Editing a nanobody against an Andreprevotia polyketide cyclase / dehydrase

A glutamine set between a proline and two glycines marks one loop of the binding site on the target, an Andreprevotia protein of the polyketide cyclase / dehydrase and lipid transport family. The sequence used may be a single domain of it. The binder is a nanobody (VHH). Everything said here about structure and binding comes from computational prediction, with nothing measured.

Target sequence: MYRYQIETQVSATPAQLFAAKLNIADWPRWDQGLEATGIDVPVQEGAAFWLRPQGGPTVRMLIETLIAPHCFSDVAVLMGARLRTRSEFIANAQGTLVRETLECWGPLAWLWNRLLVRKLAAGAADEIRTFAGYVVAQS

Starting binder sequence: QVQLQESGGGLVQPGGSLRLSCAASGDVSSILAIGWYRQSPGKQRELVATIKRSGSTYHVYSVKGRFTISRENAKNAWYLQMNSLKPEDTGVYYCHAYLLFFDRSWGQGTQVTVSS

The two are predicted to dock like this:
Amino acid sequence: MYRYQIETQVSATPAQLFAAKLNIADWPRWDQGLEATGIDVPVQEGAAFWLRPQGGPTVRMLIETLIAPHCFSDVAVLMGARLRTRSEFIANAQGTLVRETLECWGPLAWLWNRLLVRKLAAGAADEIRTFAGYVVAQS
Amino acid sequence: QVQLQESGGGLVQPGGSLRLSCAASGDVSSILAIGWYRQSPGKQRELVATIKRSGSTYHVYSVKGRFTISRENAKNAWYLQMNSLKPEDTGVYYCHAYLLFFDRSWGQGTQVTVSS
């Protein structure tokens, strides 16, 4: 298992961040690594959705945990591995501390860590700040 | 491997304009998107604008209508036209590339100072 945790302070509220996460089809508007995303069922725990990264194939995704407004967790179904992304929104005086936890496991987790997961972790702080800025602008 | 070199920064008065350039070399066919980021003194680095290989652009709210990202395919070059500059636009501006296989590349940065 490979695990990374990144914390970043942002000015958006937990409710704003959580609500934006629920808009699955809108993720490419703030996630510049994504070409397209979509969901054909209501957003709820256990729902399947999909995303297509730039330059890559479509990935099947599962919503794992929804605790409004504090937690959104999803699991990517990768060949020979699973990648959990858990986003926690912790209110404070400056807005929100965003805690993002990446966990990758399975027989090919070592390969996915080399190709993807450590790179996602390395860029996570910049991506979280971009997300929060988008959210504030949308009000 | 992709190398990015920014240019066009400088000192300008409020209300003025600058055009930043980002030249790419190396495996430029691997570039999926180019972004401009900036870091103001005492603050964290933030996204300013992006342009995807498809031509789709995104500009953060604080610069929308004032800054325009563009590209010139024949030169492997990307530009950030910055108009109506404000003191809060002061910072180091970085060119950033999203690459095939989830790789990223950063330029060295160019200083932009907006001051009377």
């Amino acid at each position: 298992m490979y695990r990374y945790q990144i914390e970043t302070q942002v000015s958006a509220t937990p409710a704003q961040l959580f609500a934006a996460k629920l808009n699955i089809a809108d993720w490419p508007r703030w996630d510049q690594g994504l070409e397209a995303t979509g969901i054909d069922v209501p957003v709820q725990e256990g729902a399947a959705f999909w995303l297509r990264p730039q330059g890559g194939p479509t990935v099947r995704m599962l919503i794992e945990t929804l605790i409004a407004p504090h937690c959104f967790s999803d699991v990517a179904v990768l060949m020979g591995a699973r990648l959990r992304t858990r986003s926690e929104f912790i209110a404070n005086a400056q807005g929100t501390l965003v805690r993002e936890t990446l966990e990758c496991w399975g027989p090919l987790a070592w390969l996915w860590n080399r190709l993807l997961v450590r790179k996602l972790a390395a860029g996570a702080a910049d991506e979280i700040r971009t997300f929060a800025g988008y959210v504030v602008a949308q009000s | 491997q992709v190398q990015l070199q920014e240019s066009g920064g400088g000192l300008v008065q409020p209300g003025g304009s600058l055009r930043l350039s980002c030249a790419a070399s190396g495996d430029v066919s691997s570039i999926l998107a180019i972004g401009w980021y900036r870091q103001s003194p005492g603050k964290q680095r933030e996204l300013v604008a992006t342009i995807k290989r498809s031509g789709s652009t995104y500009h953060v709210y604080s610069v929308k209508g004032r800054f325009t990202i563009s590209r010139e395919n024949a030169k492997n070059a990307w530009y950030l036209q910055m108009n109506s500059l404000k003191p809060e636009d002061t910072g180091v501006y970085y060119c950033h590339a999203y690459l095939l296989f989830f790789d990223r590349s950063w330029g060295q940065g160019t200083q932009v100072t907006v001051s009377s």

Numbering runs sequentially along each chain and follows no antibody scheme. That glutamine is the target's Q54, and at the start it touches the binder's L32 in CDR1 and K52 in CDR2. The binder's CDR3 reaches target Q32, G33 and P53, along with the helical residues L116, K119 and E127. Its framework lies against target D126, R129 and T130.

Each step edits the baseline, meaning the best design so far, and is compared with it. Edited positions always belong to the binder.

Step 1. Q: If we swap in T50→K/F102→W, does the binder hold the target any differently? A: Yes, it is predicted to lose hold, and the baseline stays. In CDR2, T50 hydrogen-bonds to target Q32, whereas lysine only rests against it. In CDR3, F102 touches target P53, L116 and K119, but tryptophan keeps just L116. Binder K52 also slips off target Q54. The larger ring may fit poorly, or the lost hydrogen bond may matter; the paired edits cannot be separated.

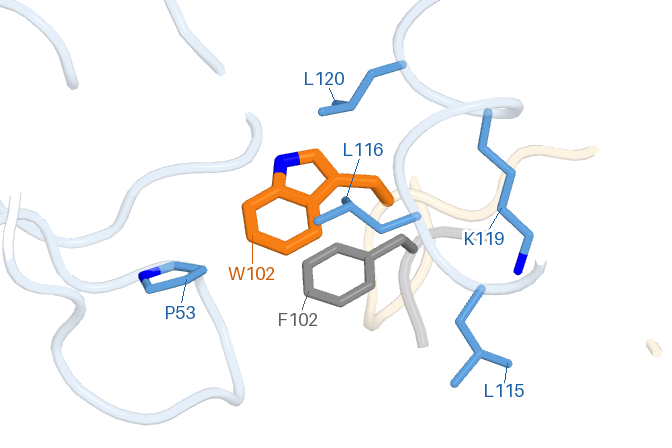
F102→W is shown near target P53, L116 and K119, with the old side chain gray, the new one orange and target residues blue. Here and below, any dashes link polar atoms that lie close in one sampled model; the text counts only contacts that most of the models share.

Step 2. Q: Assuming the Y58→H variant were built, would it beat the baseline at binding? A: Probably not; they are predicted to be about even, so the edit is not kept. The CDR2 tyrosine lies against target Y134. Histidine leaves that partner, leans on target R29 and hydrogen-bonds to its backbone. One modest contact seems to substitute for another.

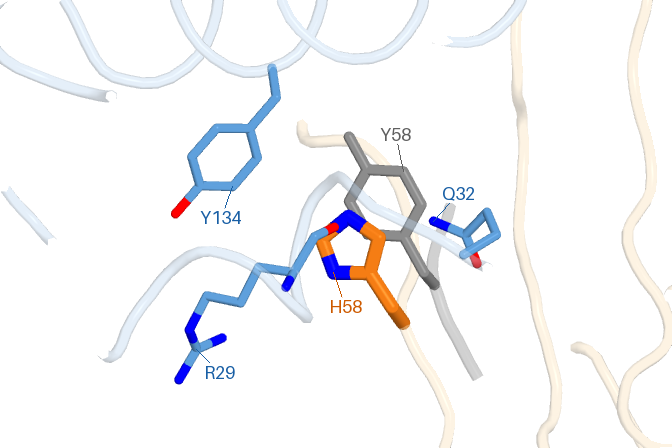
Y58→H is shown with target R29, Q32 and Y134.

Step 3. Q: With Y58→D, does the binder become less sticky toward the target? A: Yes, the prediction is less sticky, and Y58 stays. Aspartate trades the contact with target Y134 for a salt bridge to target R29. Histidine also gives up Y134 without harm, so that loss alone is an unlikely cause. Perhaps the salt bridge fails to repay the cost of drawing a charged group out of water.

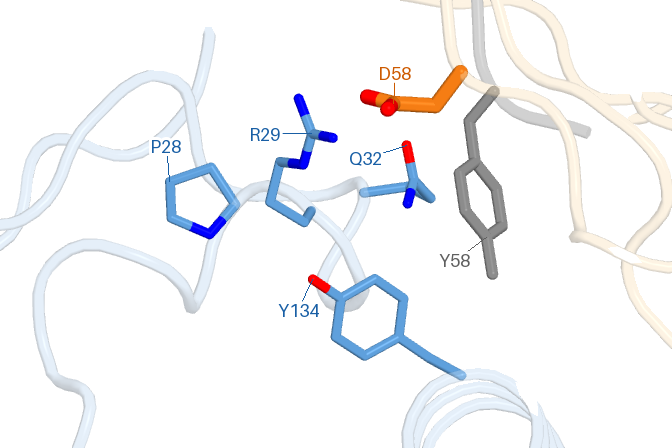
Y58→D is shown with target P28, R29, Q32 and Y134.

Step 4. Q: Does Y58→N strengthen the binder's hold? A: No, predicted binding stays roughly where it was, and the baseline is unchanged. Like histidine, asparagine leaves target Y134 and hydrogen-bonds to the backbone of target R29. It is nearly the size of aspartate but neutral, which suggests that negative charge is the problem in step 3.

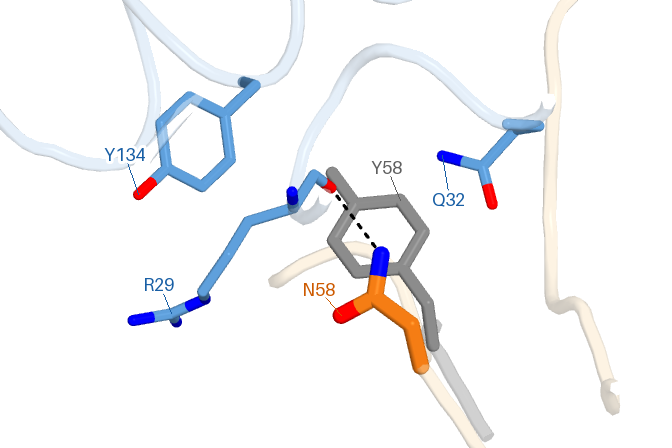
Y58→N is shown with target R29, Q32 and Y134.

Step 5. Q: Does binding rise after K52→F/L100→V? A: No, computed binding stays about flat, and neither edit is kept. Phenylalanine preserves K52's contact with target Q54 but cannot make its hydrogen bond to the backbone of target L34. In CDR3, L100 only grazes target G55, and the shorter valine has no lasting contact. Target Q32 gains binder L47 as a neighbor while losing T50 and Y98, and binder Y58 leaves target Y134. The lost contacts appear either minor or compensated.

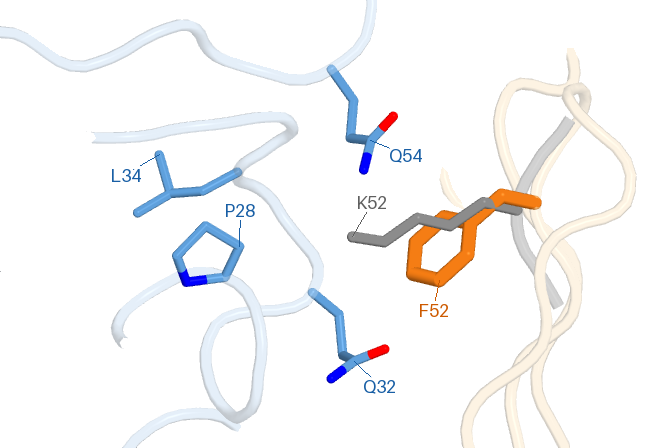
K52→F is shown with target P28, Q32, L34 and Q54.

Step 6. Q: What would you expect from Y58→F/Y98→F? A: Expect roughly unchanged binding, so the baseline stands. Each edit removes a hydroxyl. F58 still meets target Y134. In CDR3, F98 keeps target G33 but loses the tyrosine's contact with Q32 and its hydrogen bond to E127. Neither hydroxyl looks essential, perhaps because water can satisfy E127 just as well.

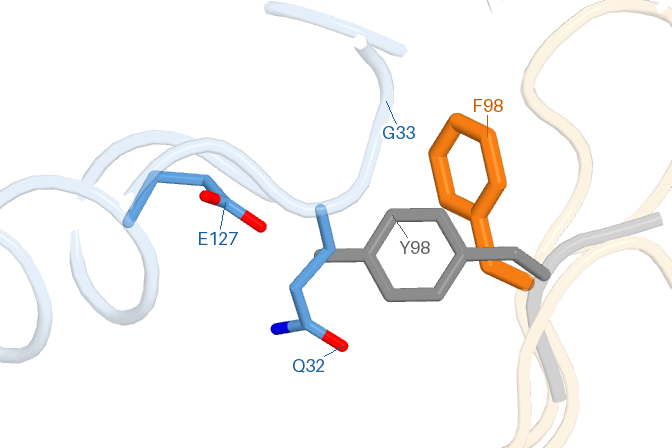
Y98→F is shown with target Q32, G33 and E127.

Step 7. Q: If we swap in K52→D, does the hold change? A: Yes, it is predicted to weaken greatly, and the edit is dropped. The lysine touches target Q54 and bonds to the backbone of target L34; with aspartate, no reliable bound arrangement emerges. Phenylalanine is tolerated here in step 5, so losing the positive charge is probably not the whole story. A short, negative side chain may be unwelcome near backbone oxygens and unable to reach Q54.

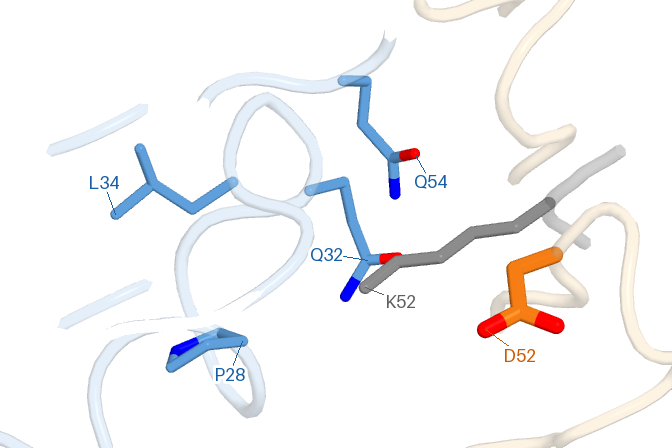
K52→D is shown with target P28, Q32, L34 and Q54.

Step 8. Q: Would a variant carrying L32→H/Y98→F beat the baseline? A: Most likely, yes, by a large predicted margin, and it becomes the new baseline. Binder L32 touches target Q54 and G55, while histidine keeps only Q54. F98 holds on to target Q32 but gives up G33 and the hydrogen bond to E127. Elsewhere, binder L100 gains target Q54, and F101 forms a backbone-to-backbone hydrogen bond with Q54 and reaches L116. Binder K52 lets go of target L34 and Q54, and Y58 of Y134. The grip thus shifts from CDR2 toward CDR3, which plausibly explains the gain. Step 6 hints that Y98→F is not enough by itself, but neither edit is tested alone.

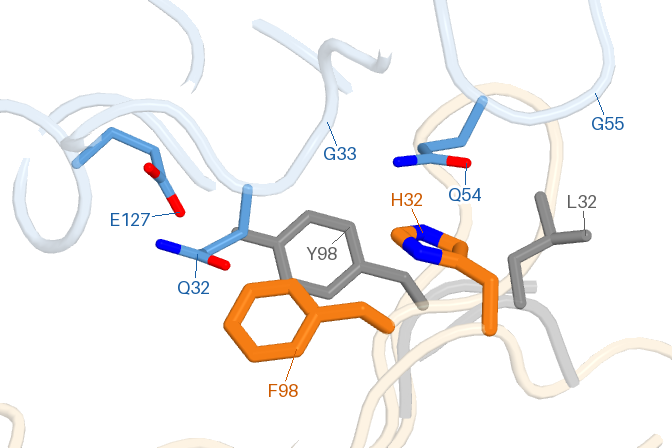
L32→H/Y98→F is shown with target Q32, G33, Q54, G55 and E127.

Step 9. Q: With F101→I/F102→L, does the binder become less sticky? A: Yes, far less sticky by prediction, so both edits are discarded. In the baseline, F101 touches target L116 and makes backbone hydrogen bonds to Q54 and K119. F102 now nestles among target G33, L34, P53, L116 and L120. With both rings replaced, the model cannot place the binder with confidence. Smaller aliphatic side chains may leave this hydrophobic patch underfilled, though this step cannot say which loss matters.

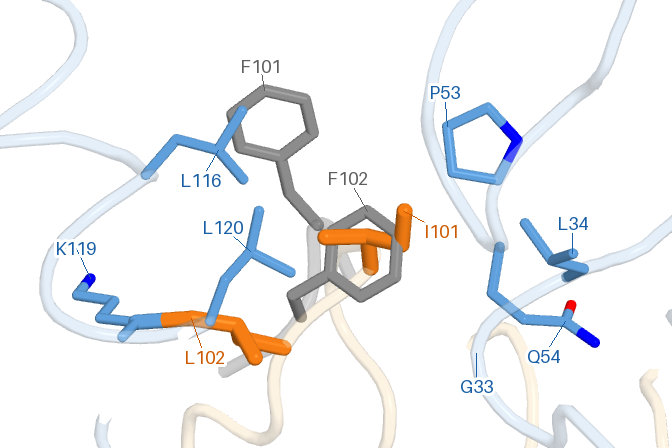
F101→I/F102→L is shown with target L34, P53, Q54, L116, K119 and L120.

Step 10. Q: Does F101→G strengthen the hold? A: No, modelled binding stays about where it was, and F101 remains. Glycine keeps the backbone hydrogen bond to target K119 but loses the Q54 bond and the L116 contact. Binder F102 picks up target K119, while L100 loses G55. The ring at 101 seems dispensable, which turns suspicion for step 9 toward position 102.

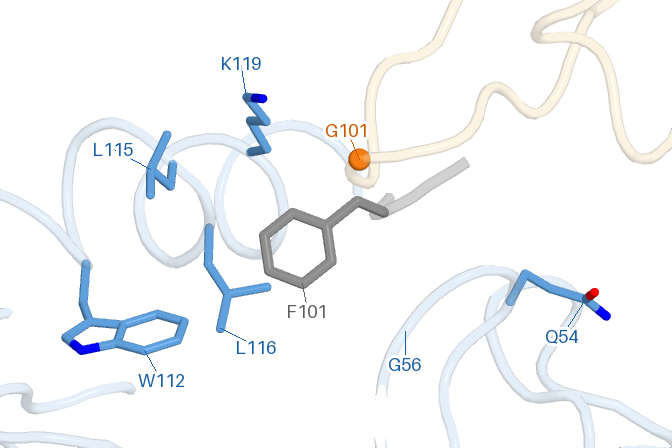
F101→G is shown with target Q54, L116 and K119.

Step 11. Q: Does binding rise after D103→G? A: Yes, predicted binding rises, and the variant becomes the baseline. The CDR3 aspartate lies against target K119 and forms a salt bridge with it; glycine hardly reaches that lysine. Next door, binder R104 gains contact with target G123. An exposed salt bridge can be worth little, and glycine's small size and flexible backbone may let the loop settle closer to the helix.

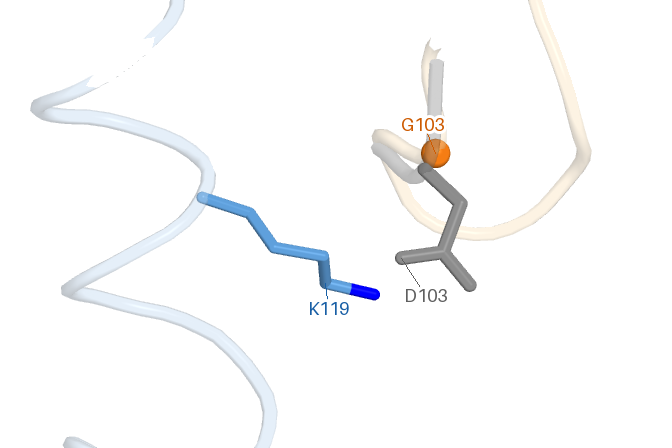
D103→G is shown with target K119.

Step 12. Q: What would you expect from L100→F/F101→I? A: Expect stronger binding, probably; both edits join the baseline. F100 covers target Q54 and G55, as leucine does. I101 retains the backbone hydrogen bonds to target Q54 and K119, and touches G55 in place of L116. A flat ring may lie well on a glycine-rich loop, and branched isoleucine may steady the binder's backbone, but the credit belongs to the pair. Isoleucine's acceptability here again implicates F102→L in step 9.

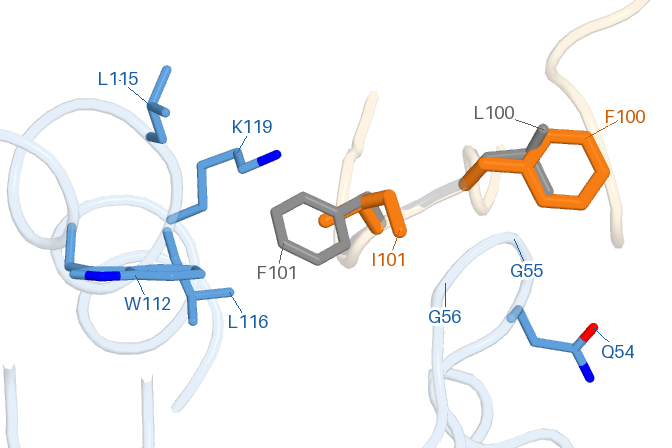
L100→F/F101→I is shown with target Q54, G55, L116 and K119.

Step 13. Q: If we swap in I34→M/I101→G, does the binder hold on any differently? A: Yes, it is predicted to lose hold, and the baseline stays. Binder position 34, in CDR1, has no persistent target contact with either residue. G101 keeps the bond to target K119 but loses the Q54 backbone bond and the G55 contact, and binder F102 loses target L34. Glycine is harmless in step 10, so it may cost more now that position 103 is also glycine, or methionine may disturb the binder internally.

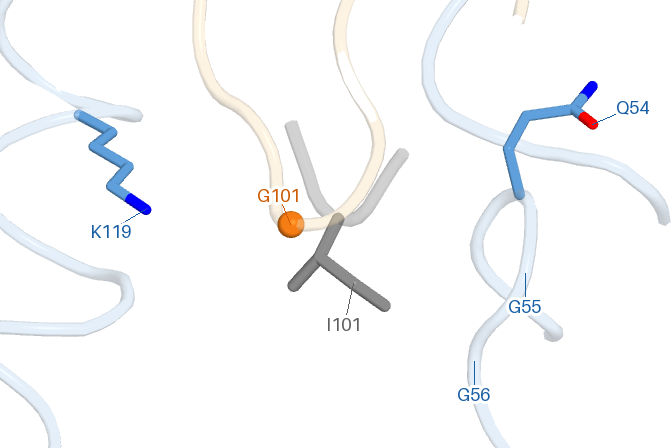
I101→G is shown with target Q54, G55, G56 and K119.

Step 14. Q: Would an H32→L/I34→M variant beat the baseline? A: Probably not; it is predicted to fall far short and is set aside. Binder H32 rests on target Q54, while I34 makes no lasting contact. After the edits, no dependable pose is found. M34 still permits a pose in step 13, suggesting that the current arrangement relies on histidine, whose polar ring may suit the glutamine. Leucine is workable in the starting design, however, and methionine may contribute.

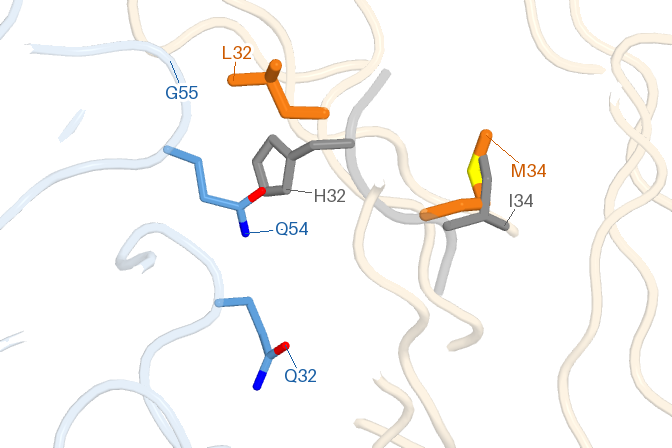
H32→L/I34→M is shown with target Q32, Q54 and G55.

Step 15. Q: With T50→R/F102→Q, does the binder become less sticky? A: Yes, much less in the prediction, and neither edit is kept. T50 by now only brushes target Q32, whereas F102 sits among target G33, L34, P53, L116 and L120. The variant has no well-supported position on the target. Polar glutamine is probably a poor match for those leucines, although a long, charged arginine could also crowd the interface.

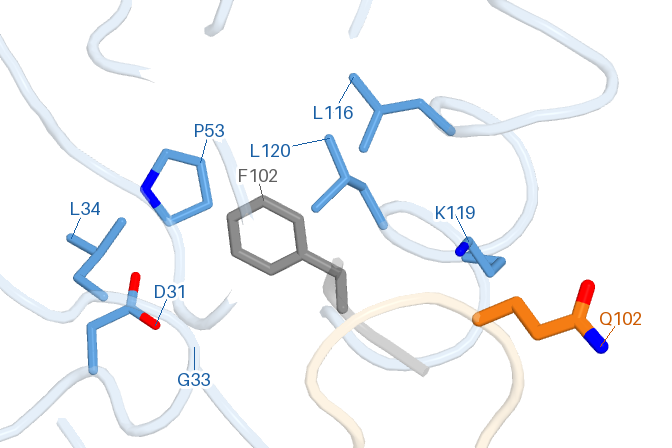
F102→Q, with the variant overlaid on the baseline pose, is shown near target L34, P53, L116 and L120.

Step 16. Q: Does H32→Y/F102→L strengthen the hold? A: No, predicted binding gets far weaker, and the baseline stands. The edits replace the histidine against target Q54 with a larger ring and remove the ring from the patch around target L116 and L120. The model again settles on no trustworthy complex. This echoes step 9, which shares F102→L, but the tyrosine may do damage too.

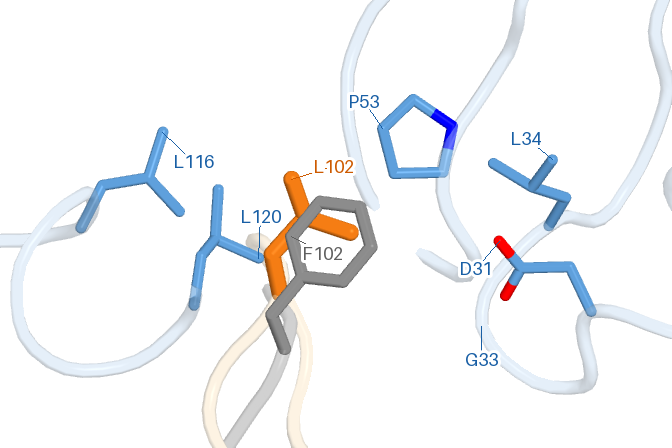
F102→L is shown with target G33, L34, P53, L116 and L120.

Step 17. Q: Does binding rise after F100→H/F102→Y? A: No, computed binding falls sharply, and the edits are dropped. H100 keeps F100's partners, target Q54 and G55. Y102 retains target G33, L34, L116 and L120 but loses P53, and now touches and hydrogen-bonds to D31. Binder I101 gains target G56, while R104 no longer lies snugly against E127. These contacts do not readily explain so large a drop. Burying extra polar groups may be costly at either position.

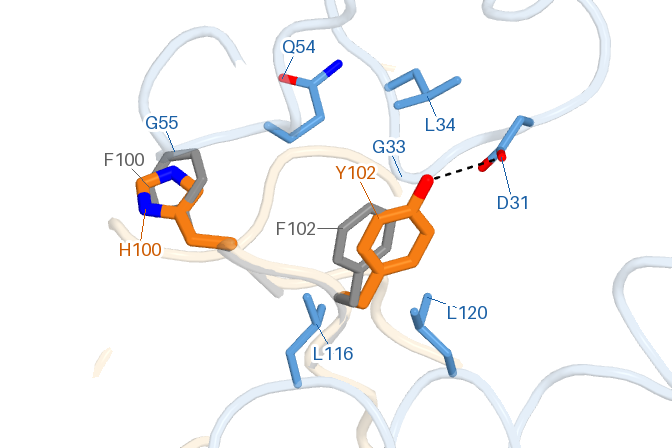
F100→H/F102→Y is shown with target D31, L34, Q54, G55, L116 and L120.

The best design overall comes from step 12 and carries L32→H/Y98→F/L100→F/F101→I/D103→G. It is predicted to bind far better than the starting design, and its interface is modelled with confidence.

Final binder sequence: QVQLQESGGGLVQPGGSLRLSCAASGDVSSIHAIGWYRQSPGKQRELVATIKRSGSTYHVYSVKGRFTISRENAKNAWYLQMNSLKPEDTGVYYCHAFLFIFGRSWGQGTQVTVSS

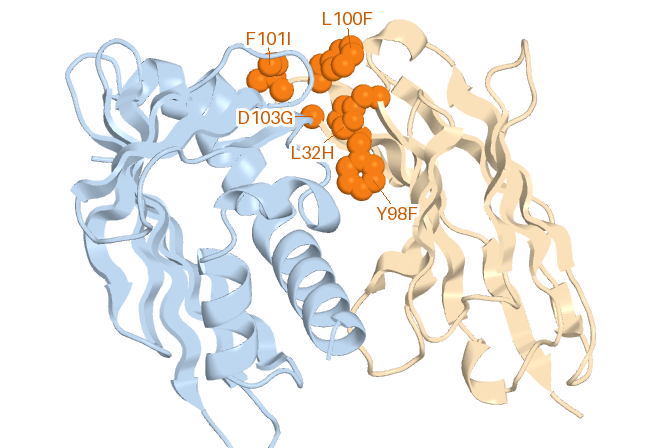
The whole final complex is shown with the target pale blue, the binder pale orange and the side chains that differ from the start as orange spheres.

The predictions favor a binder that grips this target mainly through CDR3. They favor phenylalanine at binder position 102, set among target G33, L34, P53, L116 and L120. Every variant replacing it fares worse, although each carries a second edit. Around target Q54 and G55, the favored binder combination is histidine at 32, phenylalanine at 100 and isoleucine at 101, whose backbone bonds to both Q54 and K119. Phenylalanine at 98 suffices against target Q32, and glycine at 103 is preferred to an aspartate paired with target K119.

Along the target helix, the final model pairs binder R104 with E127 and R45 with D126. Binder Y37 and W106 also rest on D126, Q44 on R129 and L47 on T130. These binder positions are never edited, so their preferences are untested.

The predictions argue against aspartate at binder positions 52 and 58 and, less directly, against lysine or arginine at 50 and replacing H32. Overall, they favor close hydrophobic fit and backbone hydrogen bonds over added charge.